The target is a bacterial DUF4258 domain-containing protein.

Target sequence: MRVLSEVVITNPRGWAVDTYVIIFLLELKKAVASKQFAVIPREKNNAFLARCGMTPAEREELVAGLTSHDYMSGPEYDRDYPKEQDIWKFKKRFGRREIYIKLKLVTKGNGYYAKCLSFHD

Starting minibinder sequence: NIKEKLKQILVRIALKLARRRRRREEQLQQLQQQQQEGDYDEEQLQQQQQQLQQEEEEDNRIFMLIVTALALLA

A model of the two together, with the target as the first chain:
């Protein structure tokens, strides 16, 4: 079996990163669809919605619509909450703004609860 | 049901492997910093790099099996 750097399936480093992100995003979409999703009520997150006139429903749709092209970094250890799951970071263009999004999947029963830690420019 | 529970177990393992890959990247960066500073035992540094490479290869084999299993369960 030939392993090539330009063959996505057989390039473990490049292929693995993209596939890890896709798996994360599929679980994120399932969590949002099953109403297992919340954005942490930080001032910066709330102020952003007010500034751009975005509703919580529109924010939810944007988060559920993230793709691997929006991936920025992660998983990253959460030093503030060391027993919680890792942070995954995304960046999404919205008009002239760039929205920085930090997400984590917390184990809950047979699935995940998704927390959005950051949603702001 | 059993099929959905298996998918969830496989996803959890896959996400844990993602964390292990990130940890290896951080460890490799630390080793590269030690090499640049010149204060290192060459044999010990080579052994640590080899261990990280072996772990990555084993984790990638496991991850390939997980992705294949998830595709079959789809």
């Amino acid at each position: 079996m030939r392993v090539l750097s330009e063959v996505v399936i057989t390039n473990p480093r490049g292929w693995a990163v993209d596939t890890y992100v896709i798996i994360f995003l599929l679980e994120l979409k399932k969590a949002v669809a099953s109403k297992q999703f919340a954005v942490i009520p930080r001032e910066k997150n709330n102020a952003f919605l007010a500034r751009c006139g975005m509703t919580p429903a529109e924010r939810e749709e944007l988060v559920a619509g993230l793709t691997s092209h929006d991936y920025m970094s992660g998983p990253e250890y959460d030093r503030d909450y060391p027993k919680e799951q890792d942070i995954w970071k995304f960046k999404k263009r919205f008009g002239r703004r760039e929205i920085y999004i930090k997400l984590k999947l917390v184990t809950k029963g047979n699935g995940y609860y998704a927390k959005c830690l950051s949603f702001h420019d | 049901n059993i099929k959905e529970k298996l998918k969830q177990i496989l996803v959890r393992i896959a996400l844990k492997l993602a964390r292990r890959r990130r940890r290896r990247e951080e460890q490799l960066q630390q080793l590269q910093q030690q090499q640049q500073e010149g204060d290192y035992d060459e044999e010990q540094l080579q052994q640590q790099q080899q261990q990280l490479q072996q772990e990555e290869e084993e984790d990638n084999r496991i991850f390939m099996l997980i992705v294949t299993a998830l595709a079959l369960l789809a």

All structures and effects on binding described here are inferred by computation, and none has been observed in an experiment.

The first candidate changes the binder's leucine 15 to valine. In the starting design, which is the incumbent for now, this leucine lies in the first helix and rests against the target's Phe24 and Tyr112. The mutation is strongly disfavored by the calculation, and no reliable bound arrangement emerges. Valine is shorter and less suited to a helix, so it may fail to reach an aromatic surface that leucine covers.

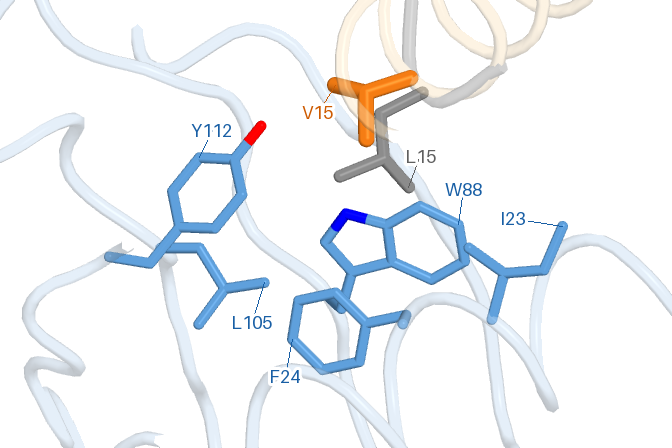
Leucine 15 to valine, overlaid on the earlier pose near target Phe24 and Tyr112, with the old side chain gray, the new one orange and target residues blue. Each close-up shows one of several predicted models, with close polar atoms joined by dashes; a bond that most other predictions lack is treated as absent in the text.

The next candidate combines valine 11 to tyrosine with phenylalanine 63 to tryptophan. Val11, in the first helix, touches target Ile23 and Glu27, while Phe63, in the second, meets target Trp15, Thr19, Tyr20 and Ile23. The pair is predicted to bind far more weakly and cannot be placed on the target with confidence. Both mutations add bulk at occupied sites, so crowding is plausible, though either could be responsible.

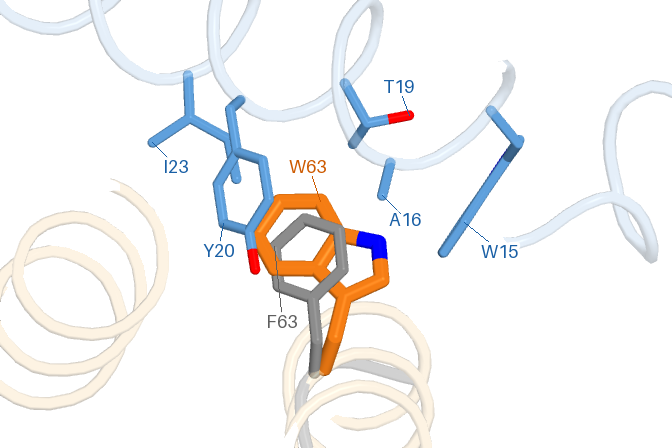
Phenylalanine 63 to tryptophan, overlaid on the earlier pose beside target Trp15, Thr19, Tyr20 and Ile23.

Methionine 64 to leucine alters a second-helix residue that leans on the target's Trp15. The calculation is essentially indifferent, and methionine stays. Leucine keeps no consistent hold on the target, which suggests that the methionine contact contributes little.

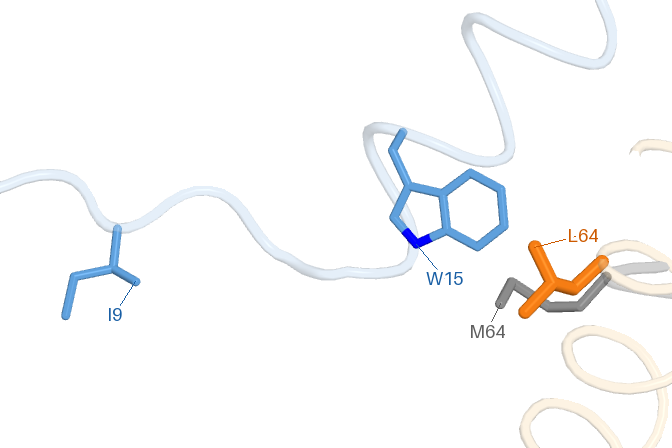
Methionine 64 to leucine, with target Ile9 and Trp15.

Farther along the second helix, leucine 70 to phenylalanine replaces a side chain that only grazes target Ile23. This candidate is expected to be a weaker binder. The ring brushes target Leu4 instead, while the binder's Met64 picks up target Val8 and its Val67 picks up Leu4. The added contacts do not explain the loss, but they show that touching more of the target need not help.

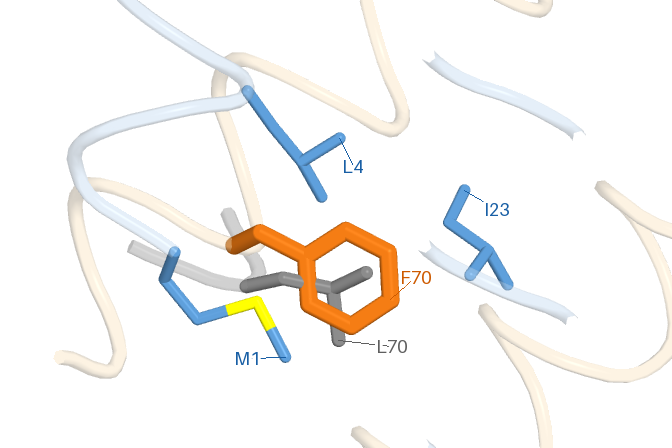
Leucine 70 to phenylalanine, with target Met1, Leu4 and Ile23.

Glutamate 56 to aspartate shortens an acidic residue of the second helix that has no persistent partner on the target. Predicted binding is about the same, and the incumbent stands. Aspartate finds no partner either, as might be expected when the charge is preserved and the reach reduced.

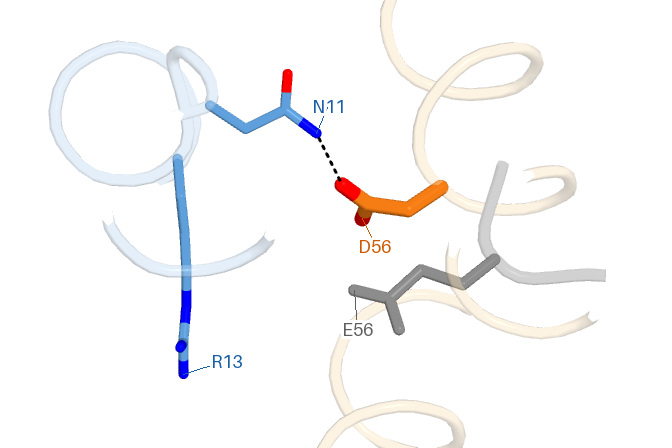
Glutamate 56 to aspartate, with target Asn11 and Arg13.

Lysine 16 to proline falls within the first helix, at a position that makes no regular contact with the target. It is computed to be highly unfavorable. Proline makes no contact either, but the binder shifts: its Arg12 gains contact with target Thr107 and a hydrogen bond to the backbone of Gly111, while its Arg21 leaves target Val17 and its Phe63 leaves target Trp15. Proline lacks the amide hydrogen that a helix needs, and probably distorts the frame that presents the binding residues.

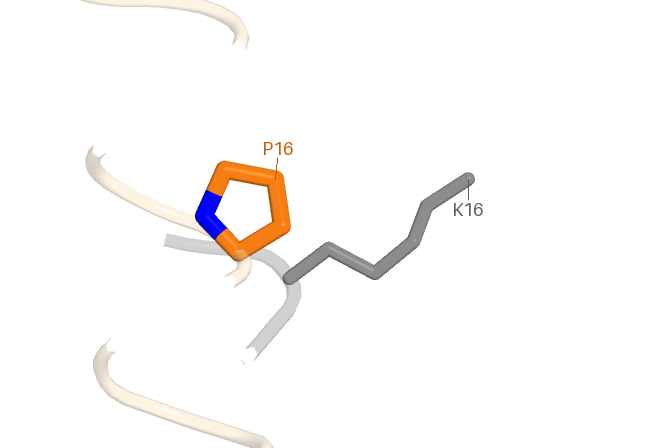
Lysine 16 to proline, with no target residue near enough to be drawn.

Leucine 70 to valine returns to the binder's glancing contact with target Ile23. The calculation disfavors it. Valine makes no lasting contact with the target. Since phenylalanine also fares poorly, the position may prefer a flexible, medium-length side chain, perhaps partly for the binder's own packing.

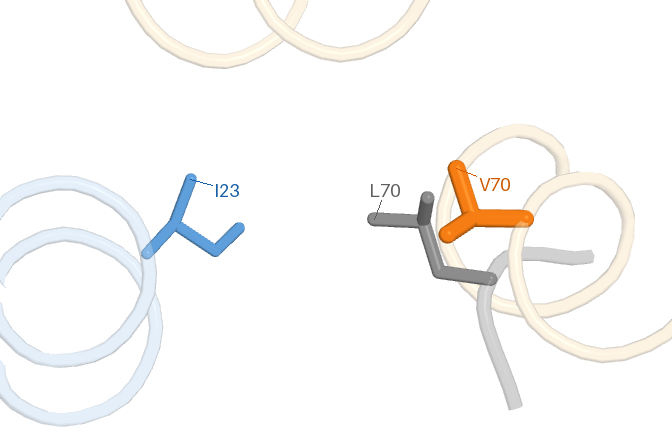
Leucine 70 to valine, with target Ile23.

Arginine 21 to asparagine changes a first-helix residue that lies against target Val17. The candidate is predicted to bind more weakly. Asparagine touches target Tyr20 instead. A short polar amide is probably a poorer cover for this largely nonpolar patch than the long hydrocarbon stem of arginine.

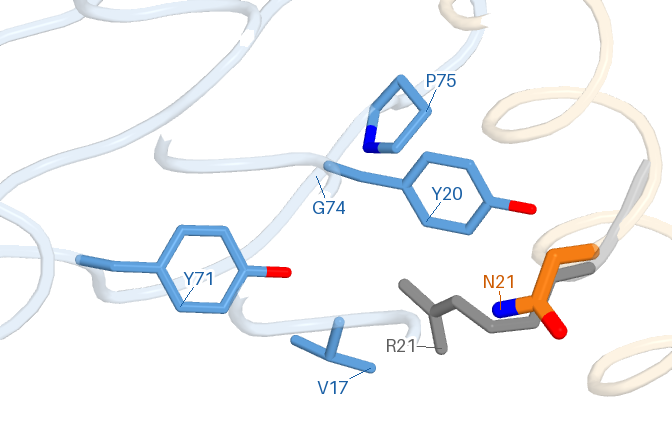
Arginine 21 to asparagine, with target Val17, Tyr20 and Pro75.

Leucine 70 to methionine again replaces the residue that skims target Ile23. It is computed to be roughly neutral and is not adopted. Methionine settles more fully against Ile23, consistent with a site that tolerates a flexible chain of about leucine's size but offers little reward for closer contact.

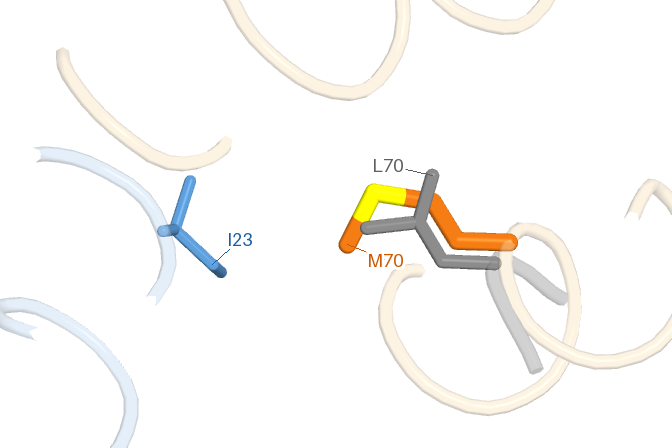
Leucine 70 to methionine, with target Ile23.

Glutamine 8 to histidine acts early in the first helix, where glutamine rests on the target's loop residue Asn110 and hydrogen bonds to its backbone. The mutation is favored by the calculation, and this candidate becomes the incumbent. Histidine preserves both interactions and extends its contact to target Gly111 and Tyr112, although the binder's Arg12 loses a hydrogen bond to the backbone of target Gly109. The likely advantage is a flat ring that covers more surface while still serving as a polar partner.

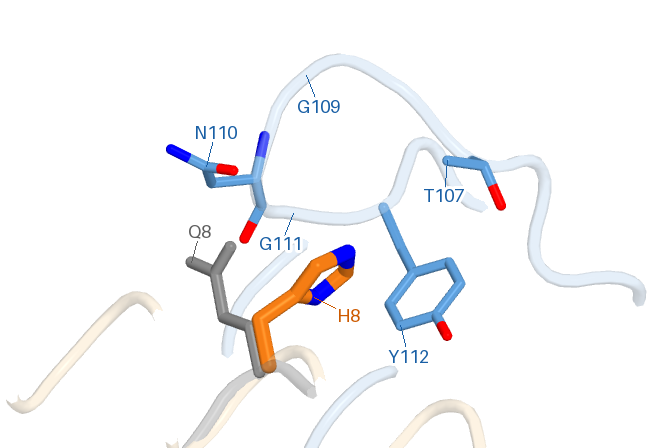
Glutamine 8 to histidine, with target Asn110, Gly111 and Tyr112.

With His8 in place, a candidate pairs lysine 5 to glutamate with arginine 21 to valine. Lys5 only just reaches target Asn110, and Arg21 now lies on target Val17 and Tyr20. Together the mutations are computed to be unfavorable. Glu5 sits against Asn110 and Val21 meets target Ala16 and Tyr20, but the binder's Arg22 loses its contact with target Pro75 and its salt bridge to Glu76. A short side chain at 21 may again be a handicap, though the charge reversal at 5 could matter as well.

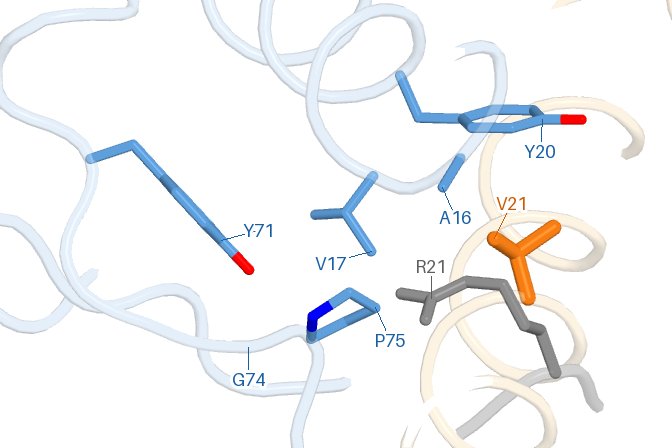
Arginine 21 to valine, with target Ala16, Val17 and Tyr20.

Arginine 19 to alanine removes a first-helix side chain that touches the target's loop residue Asp86 and forms a salt bridge with it. The calculation shows no clear preference, so arginine remains. Alanine makes only faint contact with target Pro75 and Asp86. The salt bridge appears dispensable, perhaps because pairing the charges scarcely repays the cost of taking them from water.

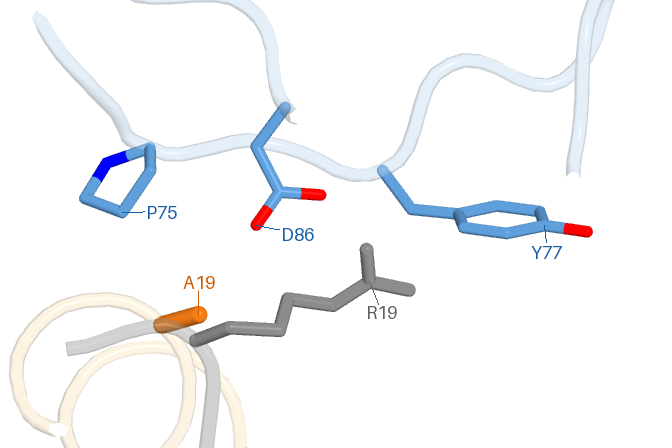
Arginine 19 to alanine, with target Pro75, Tyr77 and Asp86.

Leucine 15 to aspartate is tested together with alanine 71 to valine. In the incumbent, Leu15 nestles against target Phe24 and Trp88, while Ala71, in the second helix, has no sustained target contact. A much weaker binder is expected, and the calculation finds no trustworthy binding geometry. Burying a carboxylate among aromatic rings is the likelier cause, in keeping with the earlier sensitivity of position 15, but the mutation at 71 is not tested alone.

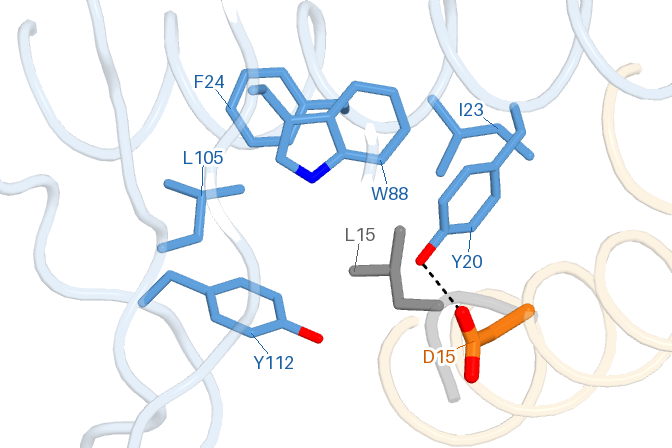
Leucine 15 to aspartate, overlaid on the earlier pose near target Phe24 and Trp88.

Another candidate joins arginine 21 to phenylalanine with leucine 52 to isoleucine. Arg21 contacts target Val17 and Tyr20, whereas Leu52, in the second helix, does not engage the target. The combination is predicted to bind more tightly and takes over as the incumbent. Phe21 lies against Tyr20, and Ile52 remains unengaged. Elsewhere, the binder's Val67 gains target Thr19, while its Leu17 loses target Tyr20 and its Ala18 loses target Trp88. A broad nonpolar ring plausibly suits the patch better than arginine, asparagine or valine, but an indirect contribution from Ile52 cannot be excluded.

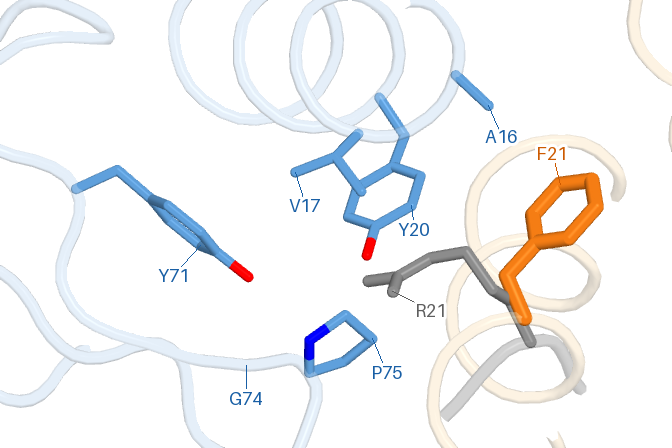
Arginine 21 to phenylalanine, with target Ala16, Val17 and Tyr20.

Leucine 17 to methionine concerns a first-helix residue that by now has no stable contact with the target. Expected binding hardly changes, and leucine is retained. Methionine also stays clear of the target, while the binder's Leu15 gains target Ile23 and its Arg19 rests less closely on target Asp86. This peripheral position seems to accept either hydrophobic chain.

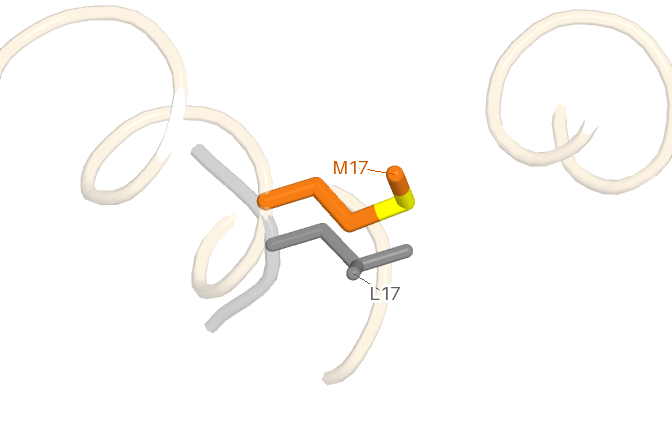
Leucine 17 to methionine, with no target residue within drawing range.

Alanine 18 to methionine comes with asparagine 60 to methionine. Ala18, in the first helix, sits against target Tyr20 and Pro75, and Asn60, in the second, lightly touches target Trp15 and Ala16. The calculation heavily disfavors this candidate and yields no dependable complex. Where even alanine reaches the target, a long side chain may push the helix away, although the two mutations cannot be judged separately.

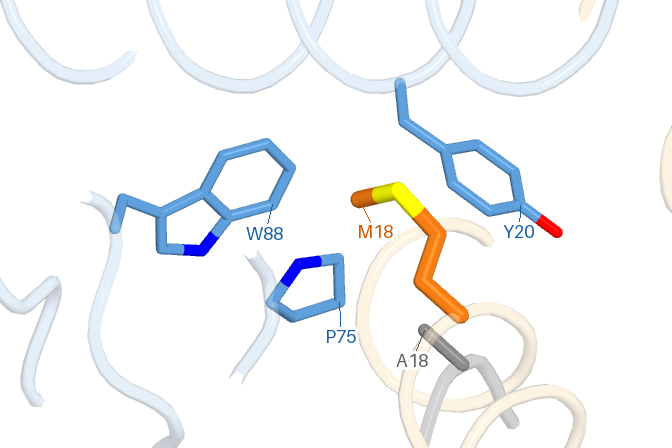
Alanine 18 to methionine, overlaid on the earlier pose beside target Tyr20, Pro75 and Trp88.

Phenylalanine 63 to leucine trims a side chain that, in the incumbent, lies against target Trp15, Ala16, Thr19 and Tyr20. This is computed to be favorable, and the mutation is kept. Leucine holds the same partners. In the first helix, Ala14 gains target Ile23, Leu17 regains target Tyr20 and Ala18 regains target Trp88, while the binder's Val67 gives up target Thr19. The smaller residue may let the first helix seat more closely, a reading also compatible with the poor result of the candidate carrying tryptophan here.

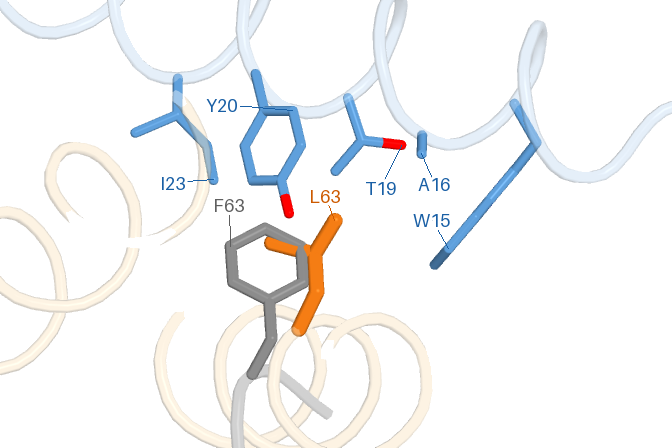
Phenylalanine 63 to leucine, with target Trp15, Ala16, Thr19 and Tyr20.

This last incumbent is the best design overall, carrying glutamine 8 to histidine, arginine 21 to phenylalanine, leucine 52 to isoleucine and phenylalanine 63 to leucine. It is predicted to bind far more tightly than the starting design, and its interface is modelled with confidence.

Final minibinder sequence: NIKEKLKHILVRIALKLARRFRRREEQLQQLQQQQQEGDYDEEQLQQQQQQIQQEEEEDNRILMLIVTALALLA

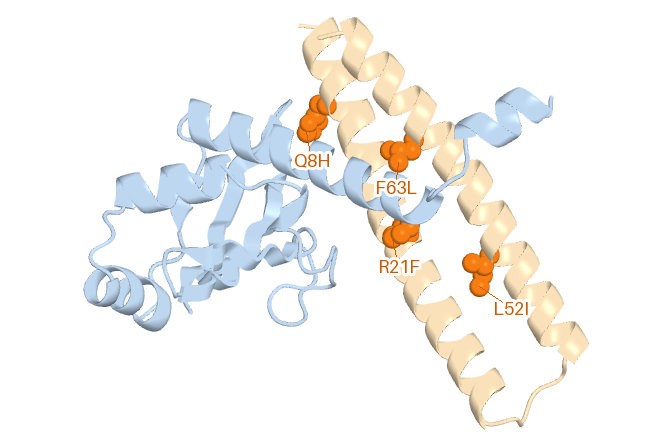
The whole final complex, with the target pale blue, the binder pale orange and the side chains that differ from the start shown as orange spheres.

For this target, the predictions favor two intact helices presenting well-fitted, mostly nonpolar side chains. The first carries most of the interface: histidine at 8 for the backbone of target Asn110 and the neighboring Gly111 and Tyr112, and leucine at 15 for target Phe24 and Trp88. On the evidence of paired mutations, it should also keep valine at 11 against target Ile23, alanine at 18 between target Tyr20, Pro75 and Trp88, and phenylalanine at 21, which in the final model spans target Arg13, Ala16, Val17 and Tyr20. On the second helix, leucine is preferred at 63, facing target Trp15, Ala16, Thr19 and Tyr20, and either leucine or methionine serves at 70.

Charged contacts appear secondary. The salt bridge from binder Arg19 to target Asp86 can be removed at little computed cost, and those that binder Glu25 and Glu56 make with target Arg13 in the final model are of untested value. The calculations argue against proline within the first helix, valine at 15, asparagine at 21, and valine or phenylalanine at 70. Less certainly, they also discourage a charge at 15 and added bulk at 11, 18 or 63.